Fitting a minibinder to an archaeal nucleotidyltransferase domain

How can a small protein cover greasy side chains while also satisfying the charges and exposed backbone beside them? That is the problem at this site on an archaeal polymerase beta nucleotidyltransferase domain-containing protein, where nonpolar helix surfaces adjoin strands and charged loops. All structures and binding effects here are computed predictions, not experimental findings.

The target sequence: MVEEKLKQRISHDFEFIKRQVQGIILFGSYADDSYTIRSDIDICLVAGGRSVKEIFNMFLAEAVTEKYDIKIFETLPLYMKAEILENSVIIWTDNEFELSYYLYKWRRLIEDQLIIRQKLTDEF

The starting binder, 65 residues long: NEEEEEEKEYAEMYIFYLLFKLFQLIKKLRRAIDNGEDEEEIKRIIEEIKEKAAELIIELIELLN

The two are predicted to dock like this:
């Protein structure tokens, strides 16, 4: 279970970008309590229908890039999208229902793609 | 088409971020050594560099396929 203090700290550190993202998600070792000696906290920003390019340019100039390993959901390879959808904690969102529906649509798409990919591998 | 071009652009942005993070970590490592930080901190930075480099290699292979 992710500590409330960590959630509050992440939310505060990412305040600068909340108006440009649909959601802020904690994933990786800090989300499932399996972290190692690594220092970086894995954060995924969800653009939804907003500008991925603006989000990218905005956080690259920020000091948060030294403390967090920041990813934009829409730019990630399929396997990483799948990992985030399976094991993550929502830190902040501007609309819980809209974010949940957006992520659900991605989950369905990914499941369909993984099934097709497995069938091709098995037939080889 | 526009969808395939957008997906390629997004993959390139992610790869650029991995490169940016690697350079950031290499500079952090250089500073830690110069400042005489302890072995545990230096070892942690090296592990982060190795992990990010592995991610970059995987993503480059995926982009070329």

The binder meets the site with two helices. Each round makes its swaps in the parent, meaning the best design so far, and is judged against it. Swaps always name binder residues.

What happens with Y17Q and K28R, both in the first helix?

This variant is predicted to bind far better and becomes the parent. Y17 lies against target F56, F59 and I70, hydrogen bonding to D69 and the I70 backbone. The slimmer Q17 still touches F59 but bonds to T75 and the I72 backbone. Where K28 only grazes target S39, R28 forms a salt bridge with D40 and bonds to the E66 backbone. Either set of new polar contacts could explain the gain.

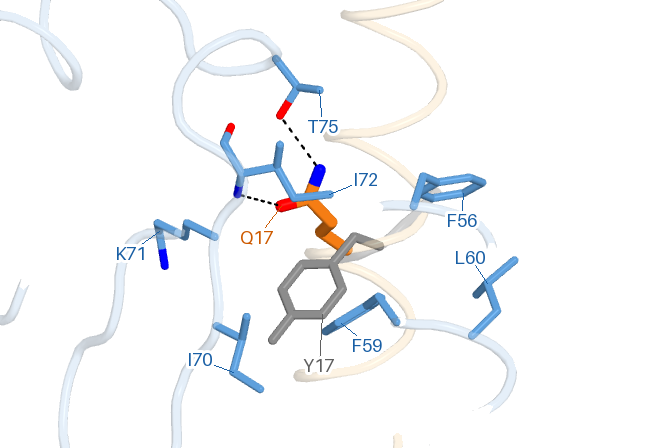
Y17Q near target F59, I72 and T75, with the old side chain in gray, the new one in orange and target residues in blue. These views use one predicted model apiece and draw its polar contacts as dashes; some don't hold up in repeat predictions, and the text doesn't count them.

How do M13N and F16V fare in the same helix?

Predicted binding is far worse, and the variant cannot be placed reliably. In the parent, both residues rest on target F56, and M13 also reaches K53 and T75. A polar asparagine and a short valine plausibly cover that aromatic ring poorly.

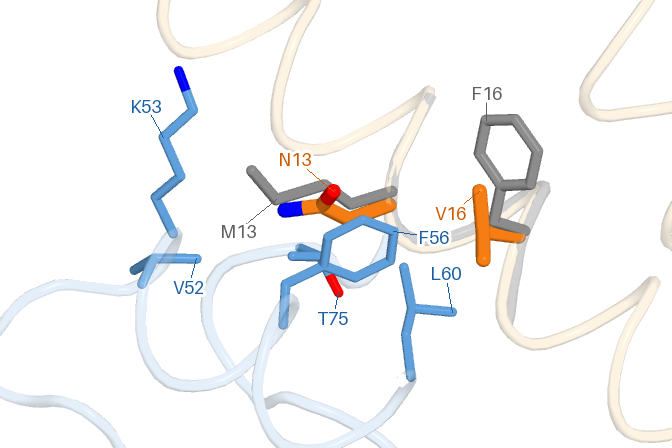
M13N and F16V laid onto the parent's pose, near target K53, F56 and T75.

What about F20W with E48D in the second helix?

Binding is expected to stay about the same, so the parent stands. W20 touches target F59 just as F20 does. E48 sits near the like charge of target D40, whereas D48 pairs with target R38. That looks favorable, and the contacts do not explain why it brings no gain.

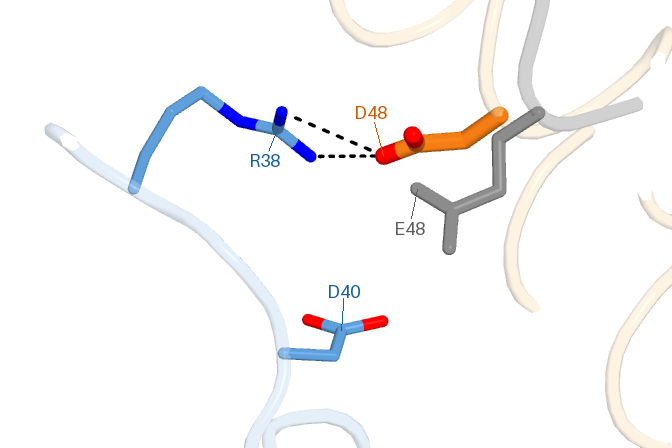
E48D beside target R38 and D40.

What do E41D and K52F do in the second helix?

The pair is predicted to bind worse. D41 keeps the salt bridge to target R38. F52 removes a positive charge near target K71, but trades a salt bridge with D69 for simple packing, and binder K21 and R28 lose their bonds to the target's E66 backbone. Covering a carboxylate with a nonpolar ring may be part of the cost.

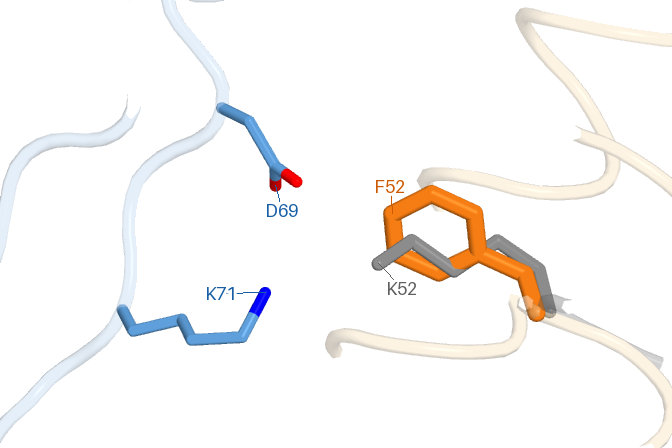
K52F beside target D69 and K71.

What comes of combining Y10W, E37Y, D38E and E48D?

Modelled binding is essentially unchanged, and none is kept. In the first helix, W10 covers target V52, E74 and T75 as tyrosine does. The new loop residues Y37 and E38 make no lasting contact with the target, and this time neither does D48.

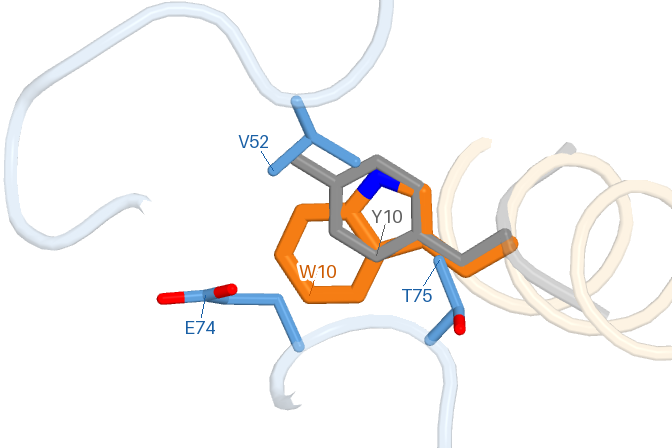
Y10W with target V52, E74 and T75.

And if the first helix takes Y10D and Y14R?

The design is predicted to bind far worse, with no dependable bound arrangement. The parent's Y14 lies across target K71, T75, L76 and P77, next to the patch under Y10. Charged groups are costly to take out of water, which may matter here, though the round does not separate the two swaps.

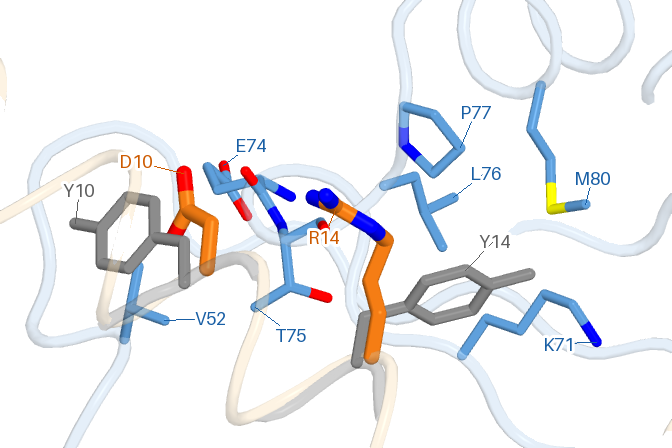
Y10D and Y14R superimposed on the parent's pose, near target V52, T75, L76 and P77.

How does the binder respond to K21R and R44Y, one in each helix?

It is predicted to bind better, and both swaps enter the parent. R21 keeps lysine's salt bridge to target D40 and its bond to the E66 backbone, and adds a bridge to D69. Arginine's broad charged tip is well shaped to span neighboring acids. R44 faces the like charge of target R38, whereas Y44 rests against R38 and S39 and bonds to the D40 backbone. Both changes may contribute.

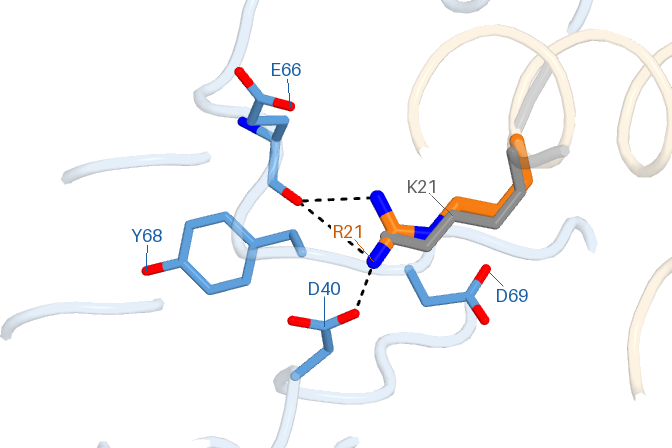
K21R among target D40, E66, Y68 and D69.

Where do the first-helix swaps Y14N and R31H lead?

They lead to far worse predicted binding and leave the binder's placement uncertain. In this parent, Y14 covers target T75, L76, P77 and M80, while R31 pairs with target E66. Asparagine is probably too small and polar for that patch, and a mostly neutral histidine is an unlikely substitute in a salt bridge.

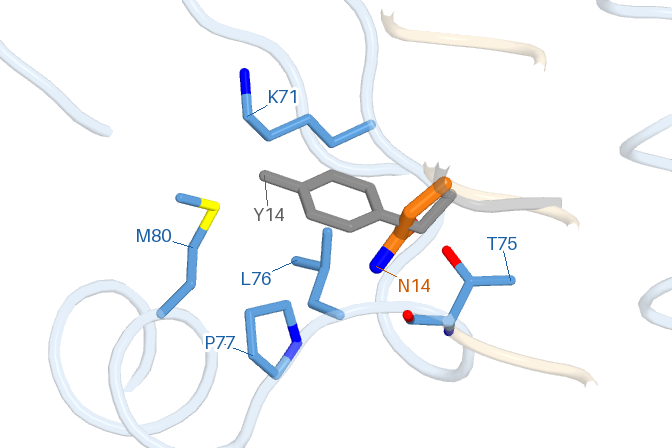
Y14N laid onto the parent's pose, near target T75, L76, P77 and M80.

What is the effect of Y10V, Q17W, E41W and E59I together?

The variant is computed to bind far worse, and the binder shifts on the target. W17 spreads over target F56, F59, L60, T65 and I70 and bonds to the I70 backbone, giving up glutamine's bonds to I72 and T75. V10 retains only target V52, W41 touches target R38 without a salt bridge, and I59 finds no stable partner. The wider packing at position 17 apparently cannot repay these losses.

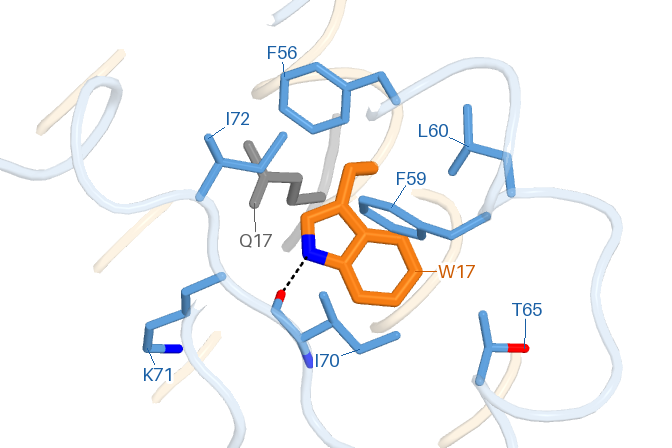
Q17W with target F56, F59, L60, I70 and I72.

How about Y14F, F20M, Q24H and Y44I?

This combination is predicted to bind far worse. F14 still covers tyrosine's patch, M20 moves from target F59 to L60, and H24 just brushes target T65. I44 touches target R38 but loses S39 and the D40 backbone bond. Elsewhere, binder Q17 loses its hydrogen bonds and binder D38 its salt bridge. No single swap can be blamed.

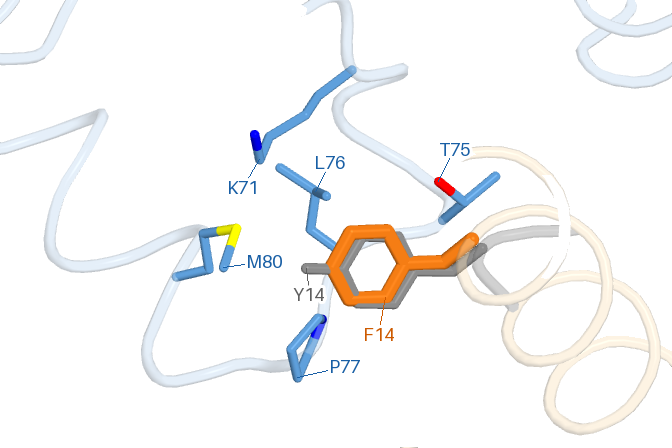
Y14F against target K71, T75, L76, P77 and M80.

What follows from R21K and L25A, a helical turn apart?

Far worse binding is predicted. K21 keeps the bridge to target D40 but loses the D69 bridge and the E66 backbone bond. A25 gives up only a glancing contact with D40, yet binder Q17 also loses its bonds to target I72 and T75. The pair may subtly change how the first helix sits.

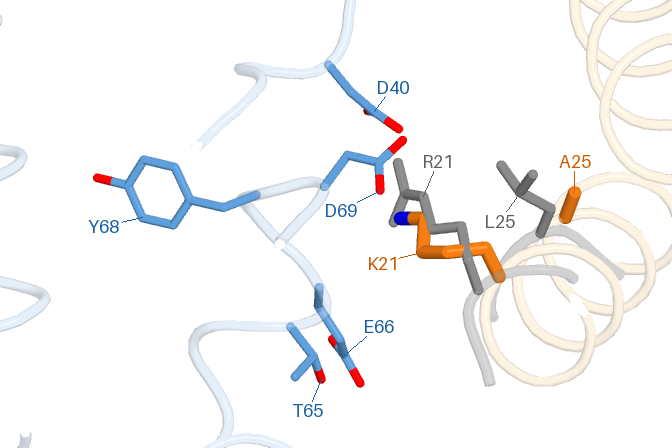
R21K and L25A near target D40, E66 and D69.

What if those positions take R21Q and L25Y instead?

The result is predicted to bind worse. Q21 hydrogen bonds to target D69, K71 and the I70 backbone, and Y25 touches and bonds to target D40. These neutral partners seem not to make up for arginine's salt bridges to D40 and D69.

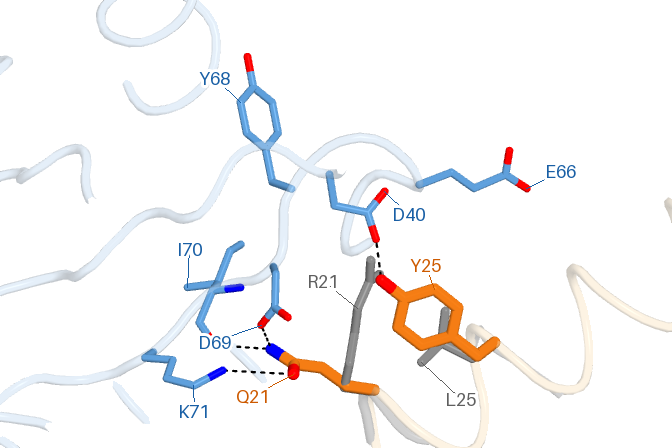
R21Q and L25Y near target D40, D69, I70 and K71.

How do Y10R and F16L compare with the parent?

They come out about level in predicted binding and are not carried forward. R10 leaves target V52 and E74 but lies along T75 and bonds to its backbone. L16 keeps the contact with target F56. Binder M13 now reaches target V52, perhaps compensating, and neither swapped position appears to need a ring.

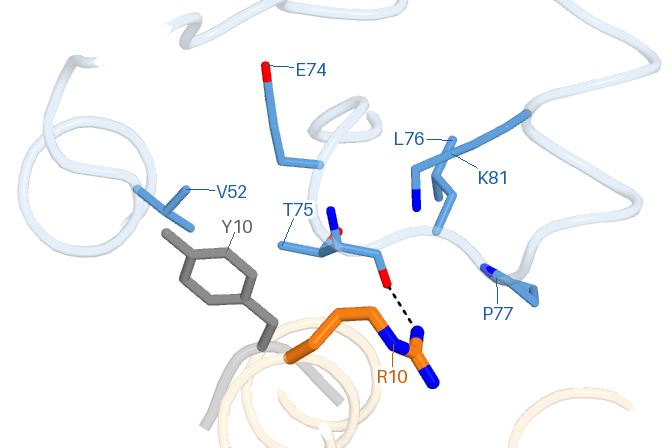
Y10R near target V52, E74 and T75.

What do Y14L and Q24N bring?

The binder is expected to bind far worse. L14 reaches target T75 and L76 but not P77 or M80, and binder Q17 loses its hydrogen bonds. N24 gives up only a faint touch on target E66, so the missing ring at position 14 is the likelier cause, although it is not tested alone.

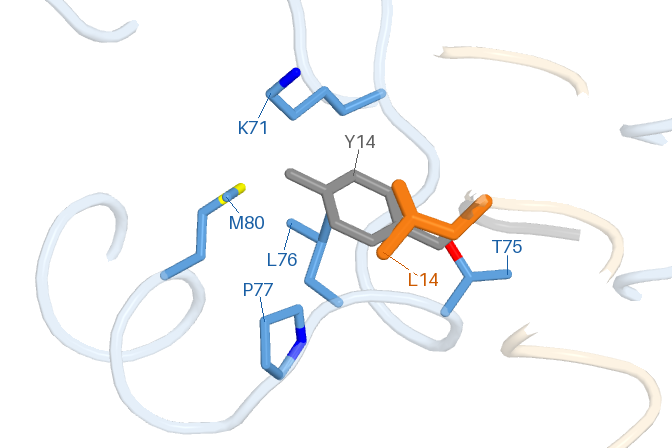
Y14L beside target T75, L76, P77 and M80.

What happens with adjacent asparagines, F20N and R21N?

Computed binding is far worse. N20 leaves target F59 and only skims T65. N21 hydrogen bonds to target D69 and K71 but cannot form salt bridges. Losing nonpolar cover and charge pairing together probably accounts for the drop.

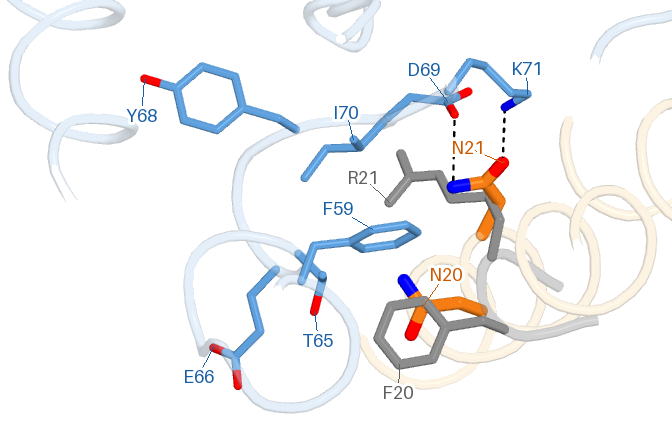
F20N and R21N near target F59, T65, D69 and K71.

How does R21K behave alongside E41R?

Predicted binding hardly moves, and the parent stays. K21 bridges to target D40 and bonds to the E66 and Y68 backbones. R41 replaces a salt bridge to target R38 with packing against that like charge. Since lysine is tolerated here, with Q17's bonds intact, the earlier loss with R21K may stem from L25A or from that particular pairing.

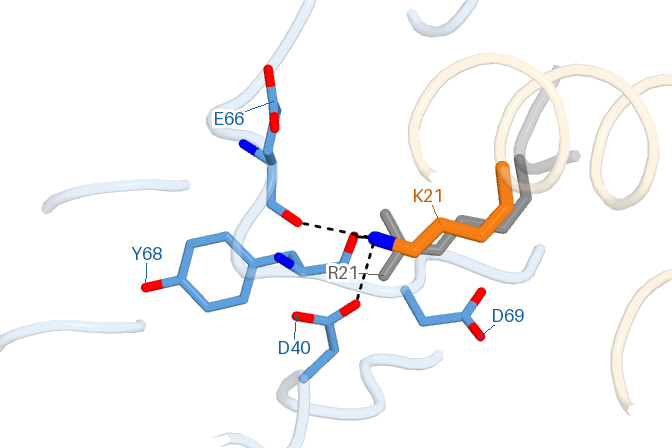
R21K among target D40, E66, Y68 and D69.

What about M13L with E40R in the second helix?

The two are predicted to make little difference, and neither is kept. L13 loses target K53 but still covers F56 and T75, suggesting that another nonpolar chain can do methionine's job. Binder E40 scarcely meets target R38, and placing arginine near that charge shows no clear penalty in this pair.

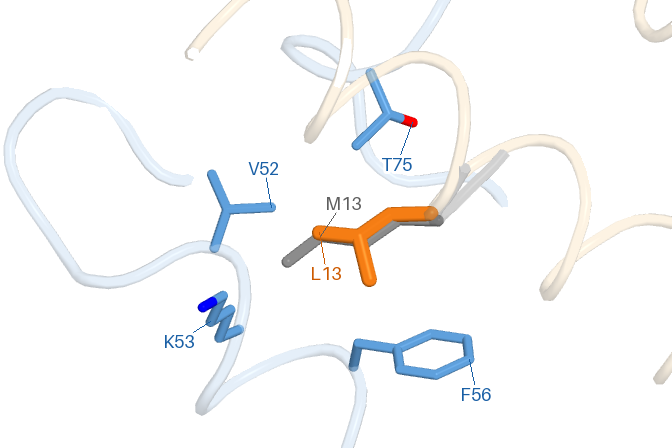
M13L with target K53, F56 and T75.

What results from Y10L, M13I, F20H and E59Q?

This design is predicted to bind better and becomes the parent. L10 holds target V52 and T75 while releasing E74. I13 keeps target F56 and T75 and exchanges K53 for V52. H20 touches target L60 as well as F59, and Q59 stays at the fringe near target P77. Binder E40 and Y44 also gain packing on target R38 and D40, respectively. A closer fit along the target helix is a reasonable inference, but no swap is isolated.

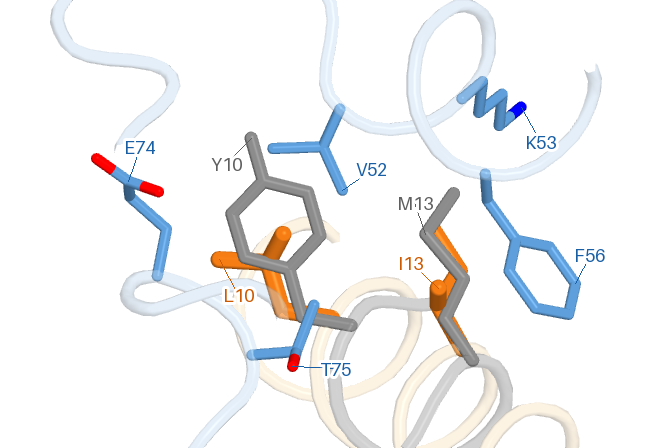
Y10L and M13I near target V52, F56 and T75.

Which design is best overall?

It is the one carrying Y10L, M13I, Y17Q, F20H, K21R, K28R, R44Y and E59Q, which is predicted to bind far better than the start, with a confidently modelled interface.

Its sequence: NEEEEEEKELAEIYIFQLLHRLFQLIKRLRRAIDNGEDEEEIKYIIEEIKEKAAELIIQLIELLN

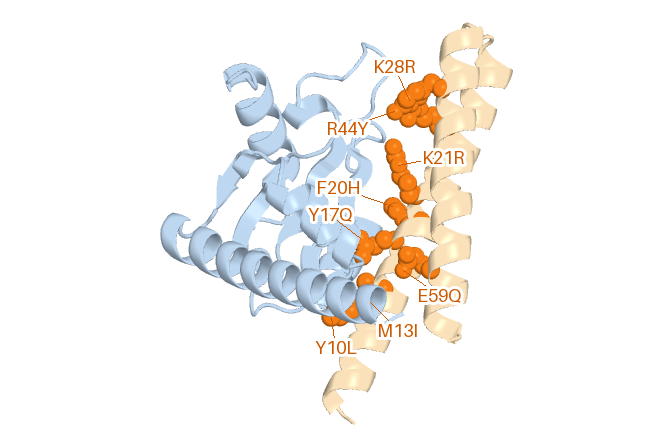
The whole final complex, with the target in pale blue, the binder in pale orange and side chains that differ from the start as orange spheres.

What does this target want from a binder?

The predictions favor a first helix that lays nonpolar side chains at positions 13 and 16 over target F56, with tyrosine at 14 on target T75, L76 and P77. Every variant replacing Y14 fares far worse, though each carries other swaps. Position 10 is more permissive, accepting leucine, tryptophan or arginine in the combinations tried. At 20, the favored designs place a ring against target F59.

Among polar contacts, the predictions favor glutamine at 17, bonded to target T75 and the I72 backbone. They favor positive charge facing target D40, E66 and D69, supplied by arginines at 21, 28 and 31 and lysine at 52. On the second helix, tyrosine at 44 suits the target loop around R38.

They weigh against small polar residues on the nonpolar patches, neutral replacements at 21 or 52, and combinations that dislodge Q17's hydrogen bonds, even when the swaps themselves lie elsewhere.